# Tuning a minibinder against an AraC family regulator

A loop aspartate, directly followed by a second one, is the most distinctive residue of this site on an AraC family transcriptional regulator from Pseudomonadota. The starting binder is a 92-residue miniprotein. All structures and binding effects here are computed and would need confirming by experiment.

Target sequence: MIDRPTSATKDPQTKPSGKPELSVGILLLDQFTLAAFSGFVDALRLAGDHGGLSRRIHATWRVMSWDGLPRTSSAGLTLAVDGALAADPAEFDYIAICGGNDYPNMHLPAPLRDWLHLAVERRVRLLGICTATFALAQAGLLGSRSVCVHWNVLDAFRARFPAVRATVDQLFIDEGDLITCAGSTAAIDLALYLVERHCGRDKAQQAVRHMMLQGVRPARMPQAHFYTDVSAIQDLRVRQAAHFIEQRVDDPPSLDAIARYVGVGRRQLERAFQQALGVSPIAFRRDLRLQYGRWLLEQSGLPVTQVALDCGFADGAHFAREFRGRFGVTPRQYKRTRMAS

Starting binder: MSFDSDSSSPAERARYRRLVRAALRQIAALEPDLEADSGSETGSYIAYRIYKVRRRANDEYSQPAFLARQARFLLRLAQRKVRSIRRRRRRR

Structure prediction before any mutation:
Amino acid sequence: MIDRPTSATKDPQTKPSGKPELSVGILLLDQFTLAAFSGFVDALRLAGDHGGLSRRIHATWRVMSWDGLPRTSSAGLTLAVDGALAADPAEFDYIAICGGNDYPNMHLPAPLRDWLHLAVERRVRLLGICTATFALAQAGLLGSRSVCVHWNVLDAFRARFPAVRATVDQLFIDEGDLITCAGSTAAIDLALYLVERHCGRDKAQQAVRHMMLQGVRPARMPQAHFYTDVSAIQDLRVRQAAHFIEQRVDDPPSLDAIARYVGVGRRQLERAFQQALGVSPIAFRRDLRLQYGRWLLEQSGLPVTQVALDCGFADGAHFAREFRGRFGVTPRQYKRTRMAS
Amino acid sequence: MSFDSDSSSPAERARYRRLVRAALRQIAALEPDLEADSGSETGSYIAYRIYKVRRRANDEYSQPAFLARQARFLLRLAQRKVRSIRRRRRRR
Repeated sequence: MIDRPTSATKDPQTKPSGKPELSVGILLLDQFTLAAFSGFVDALRLAGDHGGLSRRIHATWRVMSWDGLPRTSSAGLTLAVDGALAADPAEFDYIAICGGNDYPNMHLPAPLRDWLHLAVERRVRLLGICTATFALAQAGLLGSRSVCVHWNVLDAFRARFPAVRATVDQLFIDEGDLITCAGSTAAIDLALYLVERHCGRDKAQQAVRHMMLQGVRPARMPQAHFYTDVSAIQDLRVRQAAHFIEQRVDDPPSLDAIARYVGVGRRQLERAFQQALGVSPIAFRRDLRLQYGRWLLEQSGLPVTQVALDCGFADGAHFAREFRGRFGVTPRQYKRTRMAS
Repeated sequence: MSFDSDSSSPAERARYRRLVRAALRQIAALEPDLEADSGSETGSYIAYRIYKVRRRANDEYSQPAFLARQARFLLRLAQRKVRSIRRRRRRR
């Protein structure tokens, strides 16, 4: 086997200088989301070693709770942690805070709140994963930044923190010293984003291969649920079809594809939608695409032609006609009105 | 448009899938330049769209005719962006 080193400053796997390129303190809150935590950790683990032996060559982490006691996930599993809060949060490049289902009743202990403020004072970058953005807001650490929350908690977040600009149009938002992430499997994409930034793309792709992912999803990928009432639909077939359509607003499935996905005939699907929602499946799909387009016009700086493409329209003229028919104004007029100043 | 109905034969769907793959090959040739500028707003958007089109290229639920249009529009965007990137490089 011929080893071919290139130079003294050689390949991206240059020898460790005593510290991995990426160091993350991971703080578990009560009822944390297990999938988000485990996906985040495994992405770091699989990227941080040359051969999948879980050696901490390029990435390292320490799992903490504010008092050092075990934490029970929202799935009911209890995890021991490595210890209490590190005395100096600056030993980490990032502090990742993993939230979960306890966000409505969250009580931020004073030692944790003070420690997080110390982290910010010491220029440590914070990652709010899942509902951890509630904890950061409660601690007064969000400032004027735009934050990303899981779509399921957007209304609750806005009600509790109306001064904070919150969105659900991305998997995560990098504001520099603060990154907020929707949670769930988006935590994997965030971890791989950090790996690419600090350890190189080859390390991120190594984890992609080991985890059998189809790739790293971009931060600006929309979250799957833009029609917030889909989970309230009682007819199982209609609910399944609505979820399927929602995931595909930029590549709208045909009526036949929708019917096939839920395992019913075309007429059965149309009848079920009419009974459950009072609209045809195609009318539902069109409205969802237009609602998503309006949302993008409110939340992004994208040109109207790009918004049209993201909503599954082949051209902006068609999008503009449908948008005006639905909302009474053109997309350009709507964008200017909402983005004035 | 009329993609809501069975307007495509198996042969037409195969033709459109070939068009999608051809567009993706041309985009792949542009990706080294695009990745050098992936942090910009437009670069991030293009990367997102490339990801989506590739993911759906063999998806049984995709409408190949529509996907082919999207892939072609994306190729035009990518080409325009690469020209912008190359202009900036000449200033370095």

## Round 1: R55N and Q63L

Binder R55, in helix 2, only grazes target Q214, while the binder's loop residue Q63 hydrogen-bonds to the backbone of target P252 and rests against S254. The variant's predicted interaction loses strength against the running best, and it cannot be placed reliably. Leucine cannot make that hydrogen bond, a plausible cost, though R55N may contribute too.

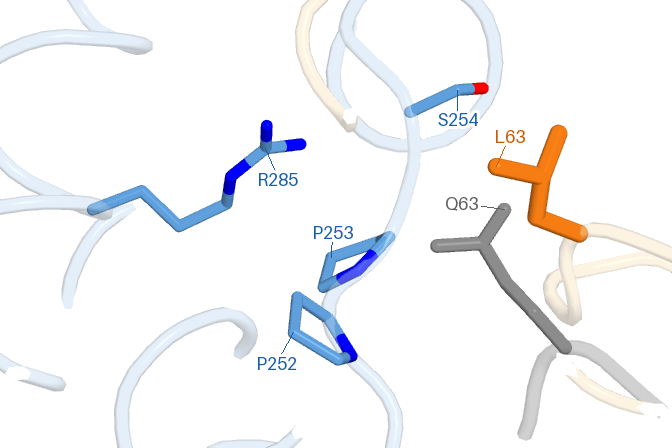
Q63L beside target P252, P253, S254 and R285, with the old side chain gray, the new one orange and target residues blue. Only one of the repeated predictions is pictured each time, with dashes for its possible hydrogen bonds; the text follows the consensus of the predictions, so the two can differ.

## Round 2: R56N

Binder R56, in helix 2, forms salt bridges with target D250 and D251 and hydrogen-bonds to the Q247 backbone, but lies near the like-charged R248. Introducing R56N roughly keeps the predicted affinity, so the running best stands. N56 hydrogen-bonds to D250, while binder S62 loses its bond to D251. Relief from R248 repulsion may offset the lost salt bridges.

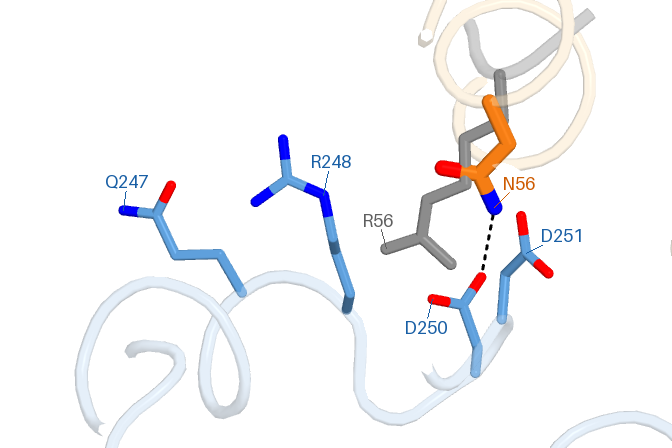
R56N with target Q247, R248, D250 and D251.

## Round 3: R56E and F66W

Binder R56 faces the aspartate pair, and F66, in helix 3, lies against the target loop of G312, F313 and A314. With both replaced, the model gives a far looser binder than the running best, with no dependable placement. Glutamate could repel the aspartates and tryptophan could crowd the loop, but their effects cannot be separated.

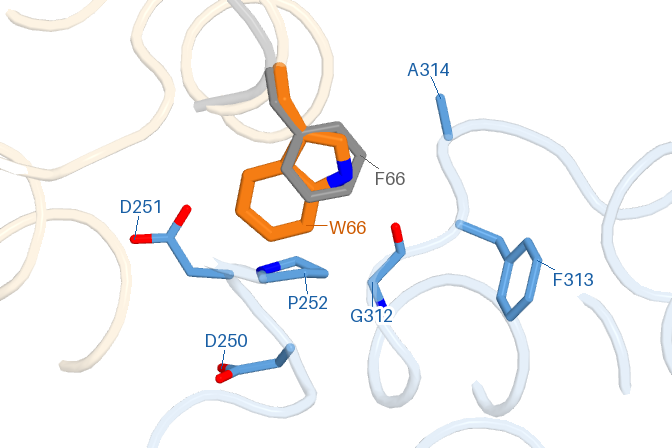
F66W laid onto the earlier pose, with target D250, D251, P252, G312, F313 and A314.

## Round 4: R56F and F66L

The same binder residues change, R56 by the aspartates and F66 by target G312 to A314. The prediction for this pair is strongly affinity-reducing, and the binding mode is uncertain. Phenylalanine offers carboxylates no conventional hydrogen bond, and leucine lacks F66's flat ring. Either could be responsible.

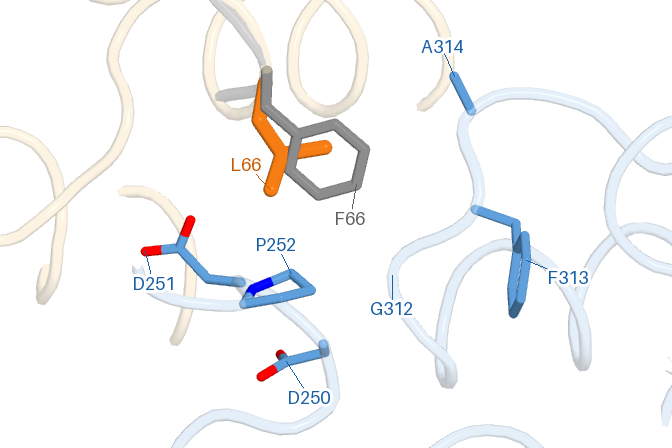
F66L laid onto the earlier pose, with target D250, D251, P252, G312, F313 and A314.

## Round 5: Y61D

Binder Y61, in the loop between helices 2 and 3, nestles against target F244, A257 and Y261. The model suggests that Y61D severely hinders recognition of the target, leaving no trustworthy complex. A short, charged side chain probably cannot replace a ring on this largely nonpolar patch.

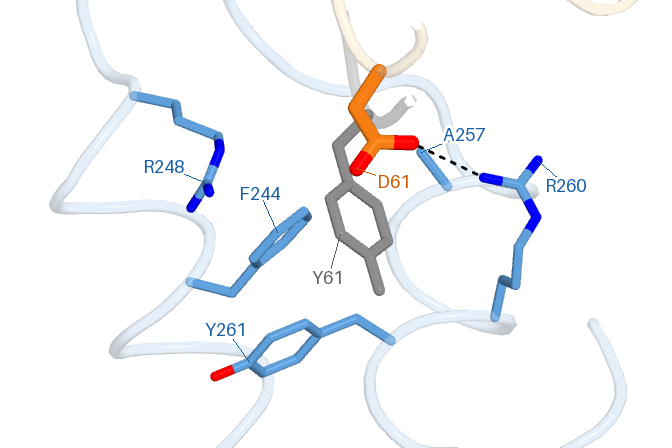
Y61D with target F244, R248, A257, R260 and Y261.

## Round 6: K52H

Binder K52, in helix 2, makes a salt bridge with target D250. The K52H variant's computed interaction loses strength against the running best, and its position is unresolved. Histidine is shorter and mostly neutral, so it is probably a poorer partner for the carboxylate.

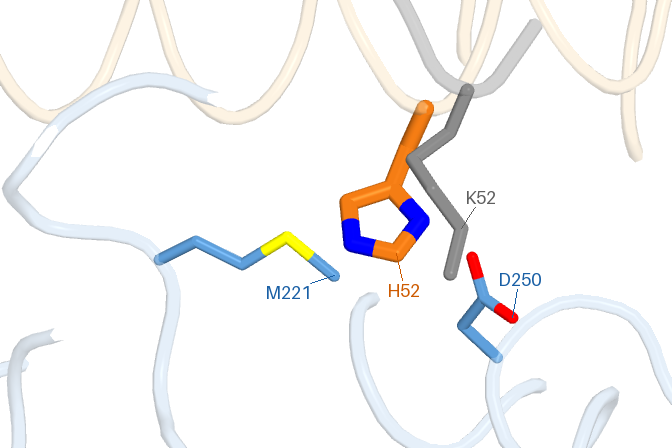
K52H with target M221 and D250.

## Round 7: Y45H

Binder Y45, in helix 2, touches target L302, Q306 and D310 and hydrogen-bonds to D310. Introducing Y45H greatly raises the predicted affinity, making this the running best.

H45 keeps those contacts and adds a hydrogen bond to Q306. The binder shifts, bringing its T42 against target P303, its R49 against D250 and its F73 against A314. The smaller ring, with two nitrogens available for hydrogen bonding, probably lets the helix seat better on this partly polar surface.

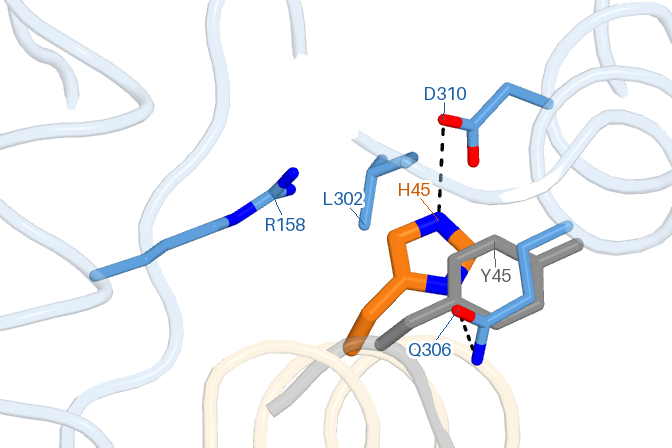
Y45H with target R158, L302, Q306 and D310, the old binder laid onto the new pose.

## Round 8: R49K and K52H

In helix 2, binder R49 bridges target D250 and D310 and touches L309, while K52 pairs with D250. The double variant is modelled as a looser binder than the running best.

K49 retains both salt bridges, but H52 trades its salt bridge for a hydrogen bond and close contact with D250. The pose moves, and binder F66 loses target A314. Weaker charge pairing would agree with round 6, although R49K's share is unknown.

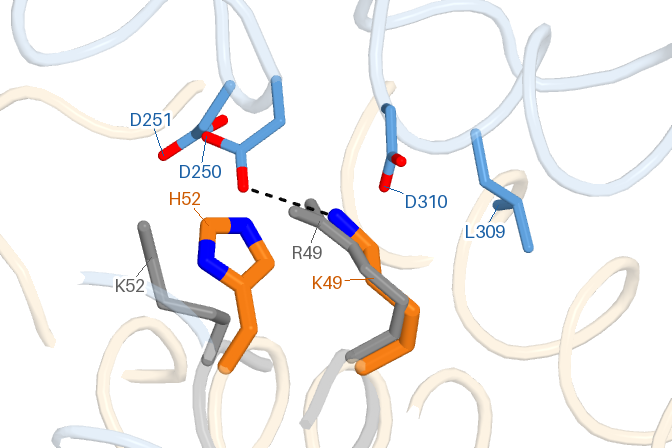
R49K and K52H with target D250, D251, L309 and D310, the old binder laid onto the new pose.

## Round 9: Y48A

Binder Y48, in helix 2, initially touched target P218, M221 and P222, but has no consistent partner in the running best. Y48A is predicted to be affinity-reducing. Alanine has no steady partner either, so the contacts do not explain the result.

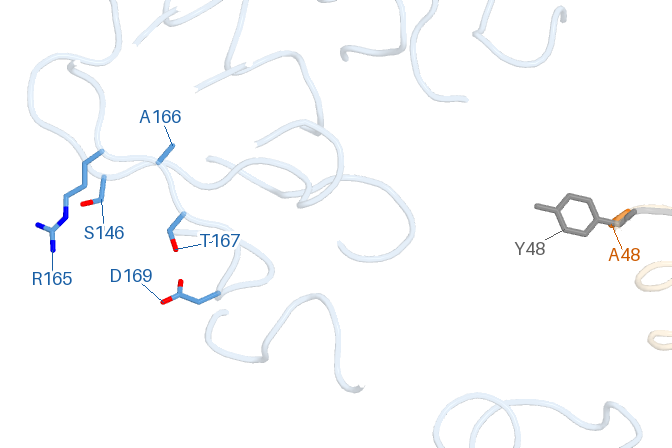
Y48A with target S146, R165, A166, T167 and D169.

## Round 10: L77R

Binder L77, in helix 3, sits against target L309. The model suggests that L77R hinders recognition. R77 meets Q306 instead, and the shifted binder loses both the H45 hydrogen bond to Q306 and the T42 contact with P303. The long, charged side chain seems to give up a hydrophobic pairing and disturb helix 2's fit.

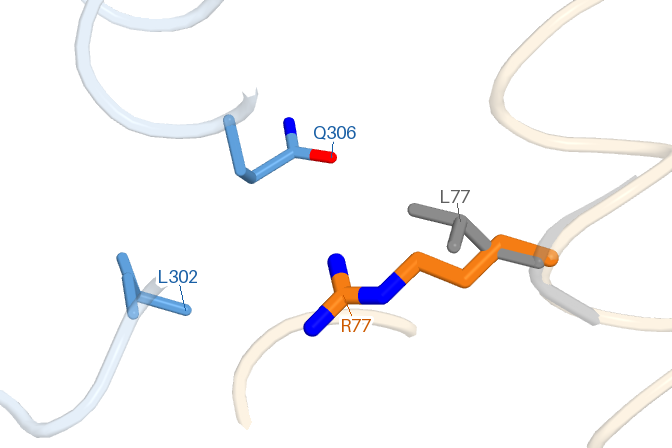
L77R with target L302 and Q306, the old binder laid onto the new pose.

## Round 11: D59E and E60L

In the binder's connecting loop, D59 forms a salt bridge with target R248, and the E60 backbone hydrogen-bonds to R260. The predicted interaction loses a great deal of strength against the running best, and no convincing arrangement emerges. D59E keeps the charge and E60L keeps the backbone, so altered reach or loop shape may be the cause.

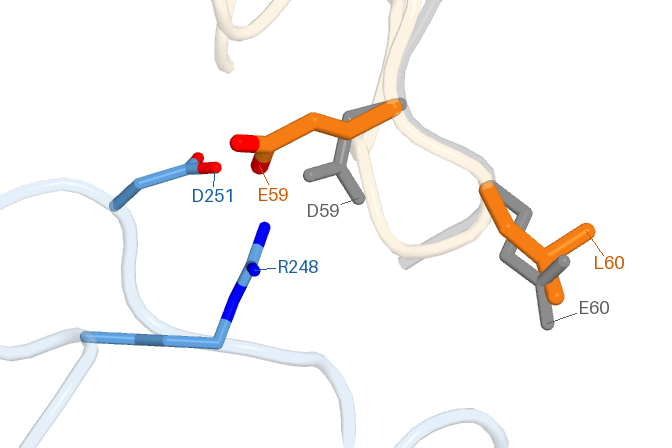
D59E and E60L laid onto the earlier pose, with target R248 and D251.

## Round 12: S44Q and R56N

Binder S44, in helix 2, has no regular target contact, and R56 still pairs with target D250 and D251 close to R248. Introducing both substitutions raises the predicted affinity, and both carry forward.

Q44 also lacks a steady partner, N56 rests against D251, and binder R49 gains close contact with D310. Less repulsion from R248 may help, but R56N alone was about neutral in the starting design, so neither substitution can claim the gain.

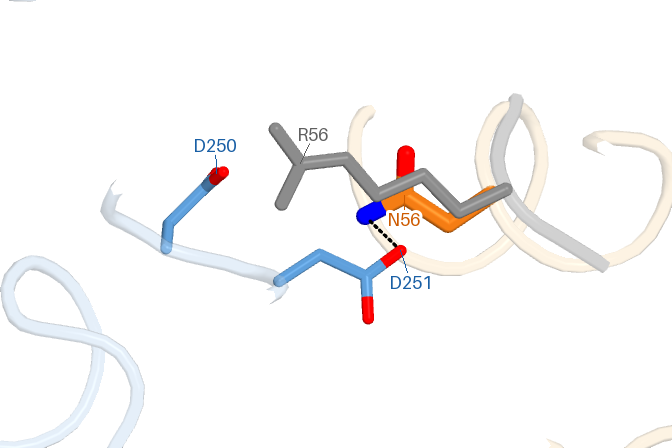
R56N with target D250 and D251, the old binder laid onto the new pose.

## Round 13: S2E and F73L

Binder S2, in the N-terminal loop, makes no lasting contact, while F73, in helix 3, covers target L309 and A314. The result is predicted to be a far looser binder than the running best.

E2 just brushes target H318, and L73 keeps only L309. The binder moves, and its E41 and T42 lose their contacts with L302, P303 and Q306. That displacement may explain the drop, without showing which substitution drives it.

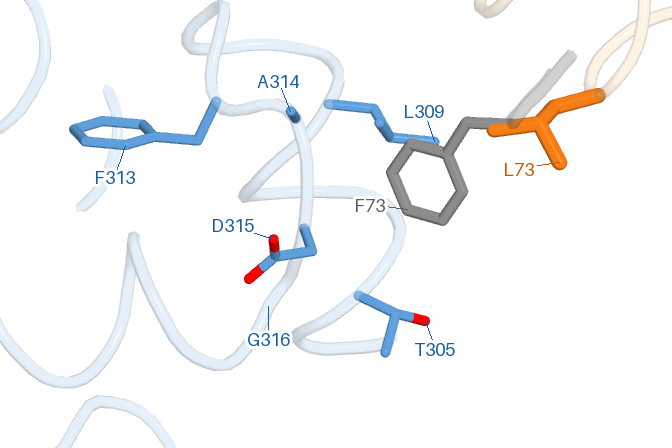
F73L with target T305, L309, F313, A314, D315 and G316.

## Round 14: V53Y and F73L

Binder V53, in helix 2, has no stable target partner, and F73 again starts on target L309 and A314. This pair is predicted to be affinity-enhancing and becomes the running best.

L73 keeps both contacts and reaches D315, while Y53 has no steady contact. Binder S5 gains a hydrogen bond to target R266 and R69 meets A314, though Q63 loses its bond to P252. Leucine can evidently fit here, which suggests that the accompanying substitution matters: S2E may have hurt in round 13, V53Y may help indirectly, or both.

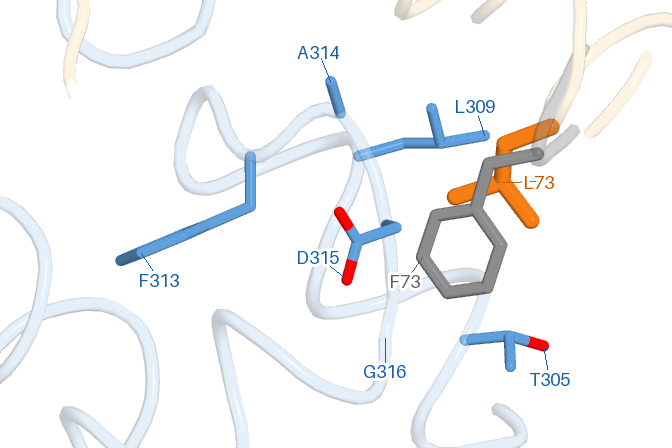
F73L with target T305, L309, F313, A314, D315 and G316.

## Round 15: S62T

Binder S62, in the connecting loop, hydrogen-bonds to target D251. The model suggests that S62T severely hinders recognition, and the complex becomes uncertain. Threonine keeps the hydroxyl, so its extra methyl may crowd the site or distort the loop.

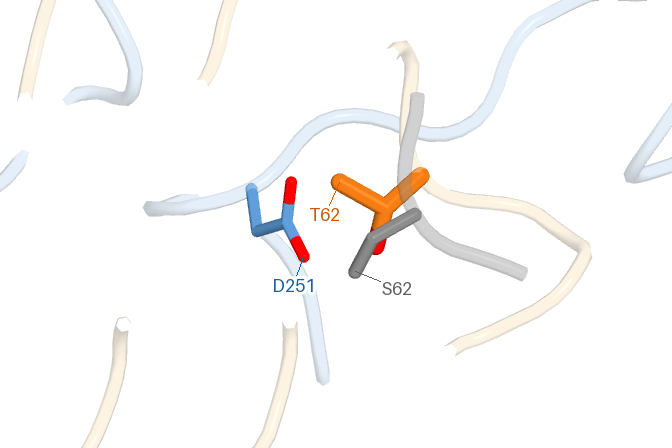
S62T laid onto the earlier pose, with target D251.

## The final design

The best design overall comes from round 14 and carries S44Q, Y45H, V53Y, R56N and F73L. It is predicted to bind far better than the start, with a confidently modelled interface.

Final binder: MSFDSDSSSPAERARYRRLVRAALRQIAALEPDLEADSGSETGQHIAYRIYKYRRNANDEYSQPAFLARQARLLLRLAQRKVRSIRRRRRRR

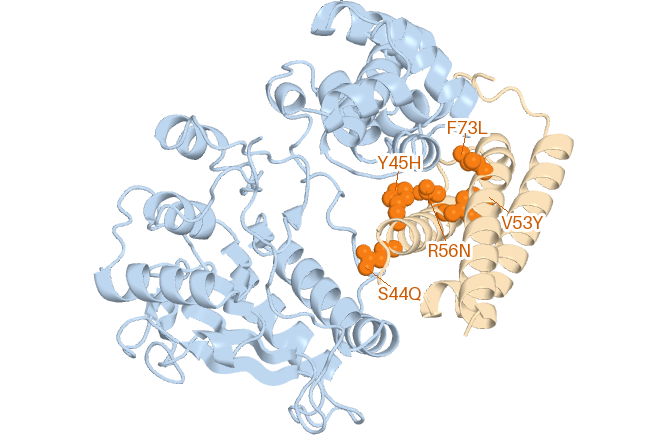
The final complex, with the target pale blue, the binder pale orange and side chains that differ from the start as orange spheres.

## What this target wants

Along binder helix 2, the predictions favor histidine at 45, hydrogen-bonding to target Q306 and D310, and positive side chains at 49 and 52 facing D250, with R49 also reaching D310. Position 56 can be a neutral asparagine beside D251.

In the connecting loop, they favor an aromatic at 61 against target F244, A257 and Y261, a small serine at 62 for D251, and retaining D59 opposite R248. Helix 3 supplies hydrophobic contact, with F66 on target G312 to A314 and leucines at 73 and 77 on L309. The preferences at 49, 56, 59, 66 and 73 rest partly or wholly on paired substitutions and are less certain.

The predictions argue against aspartate at 61, arginine at 77, histidine at 52 and alanine at 48. Seemingly mild loop changes also deserve caution, since even S62T carries a large computed penalty.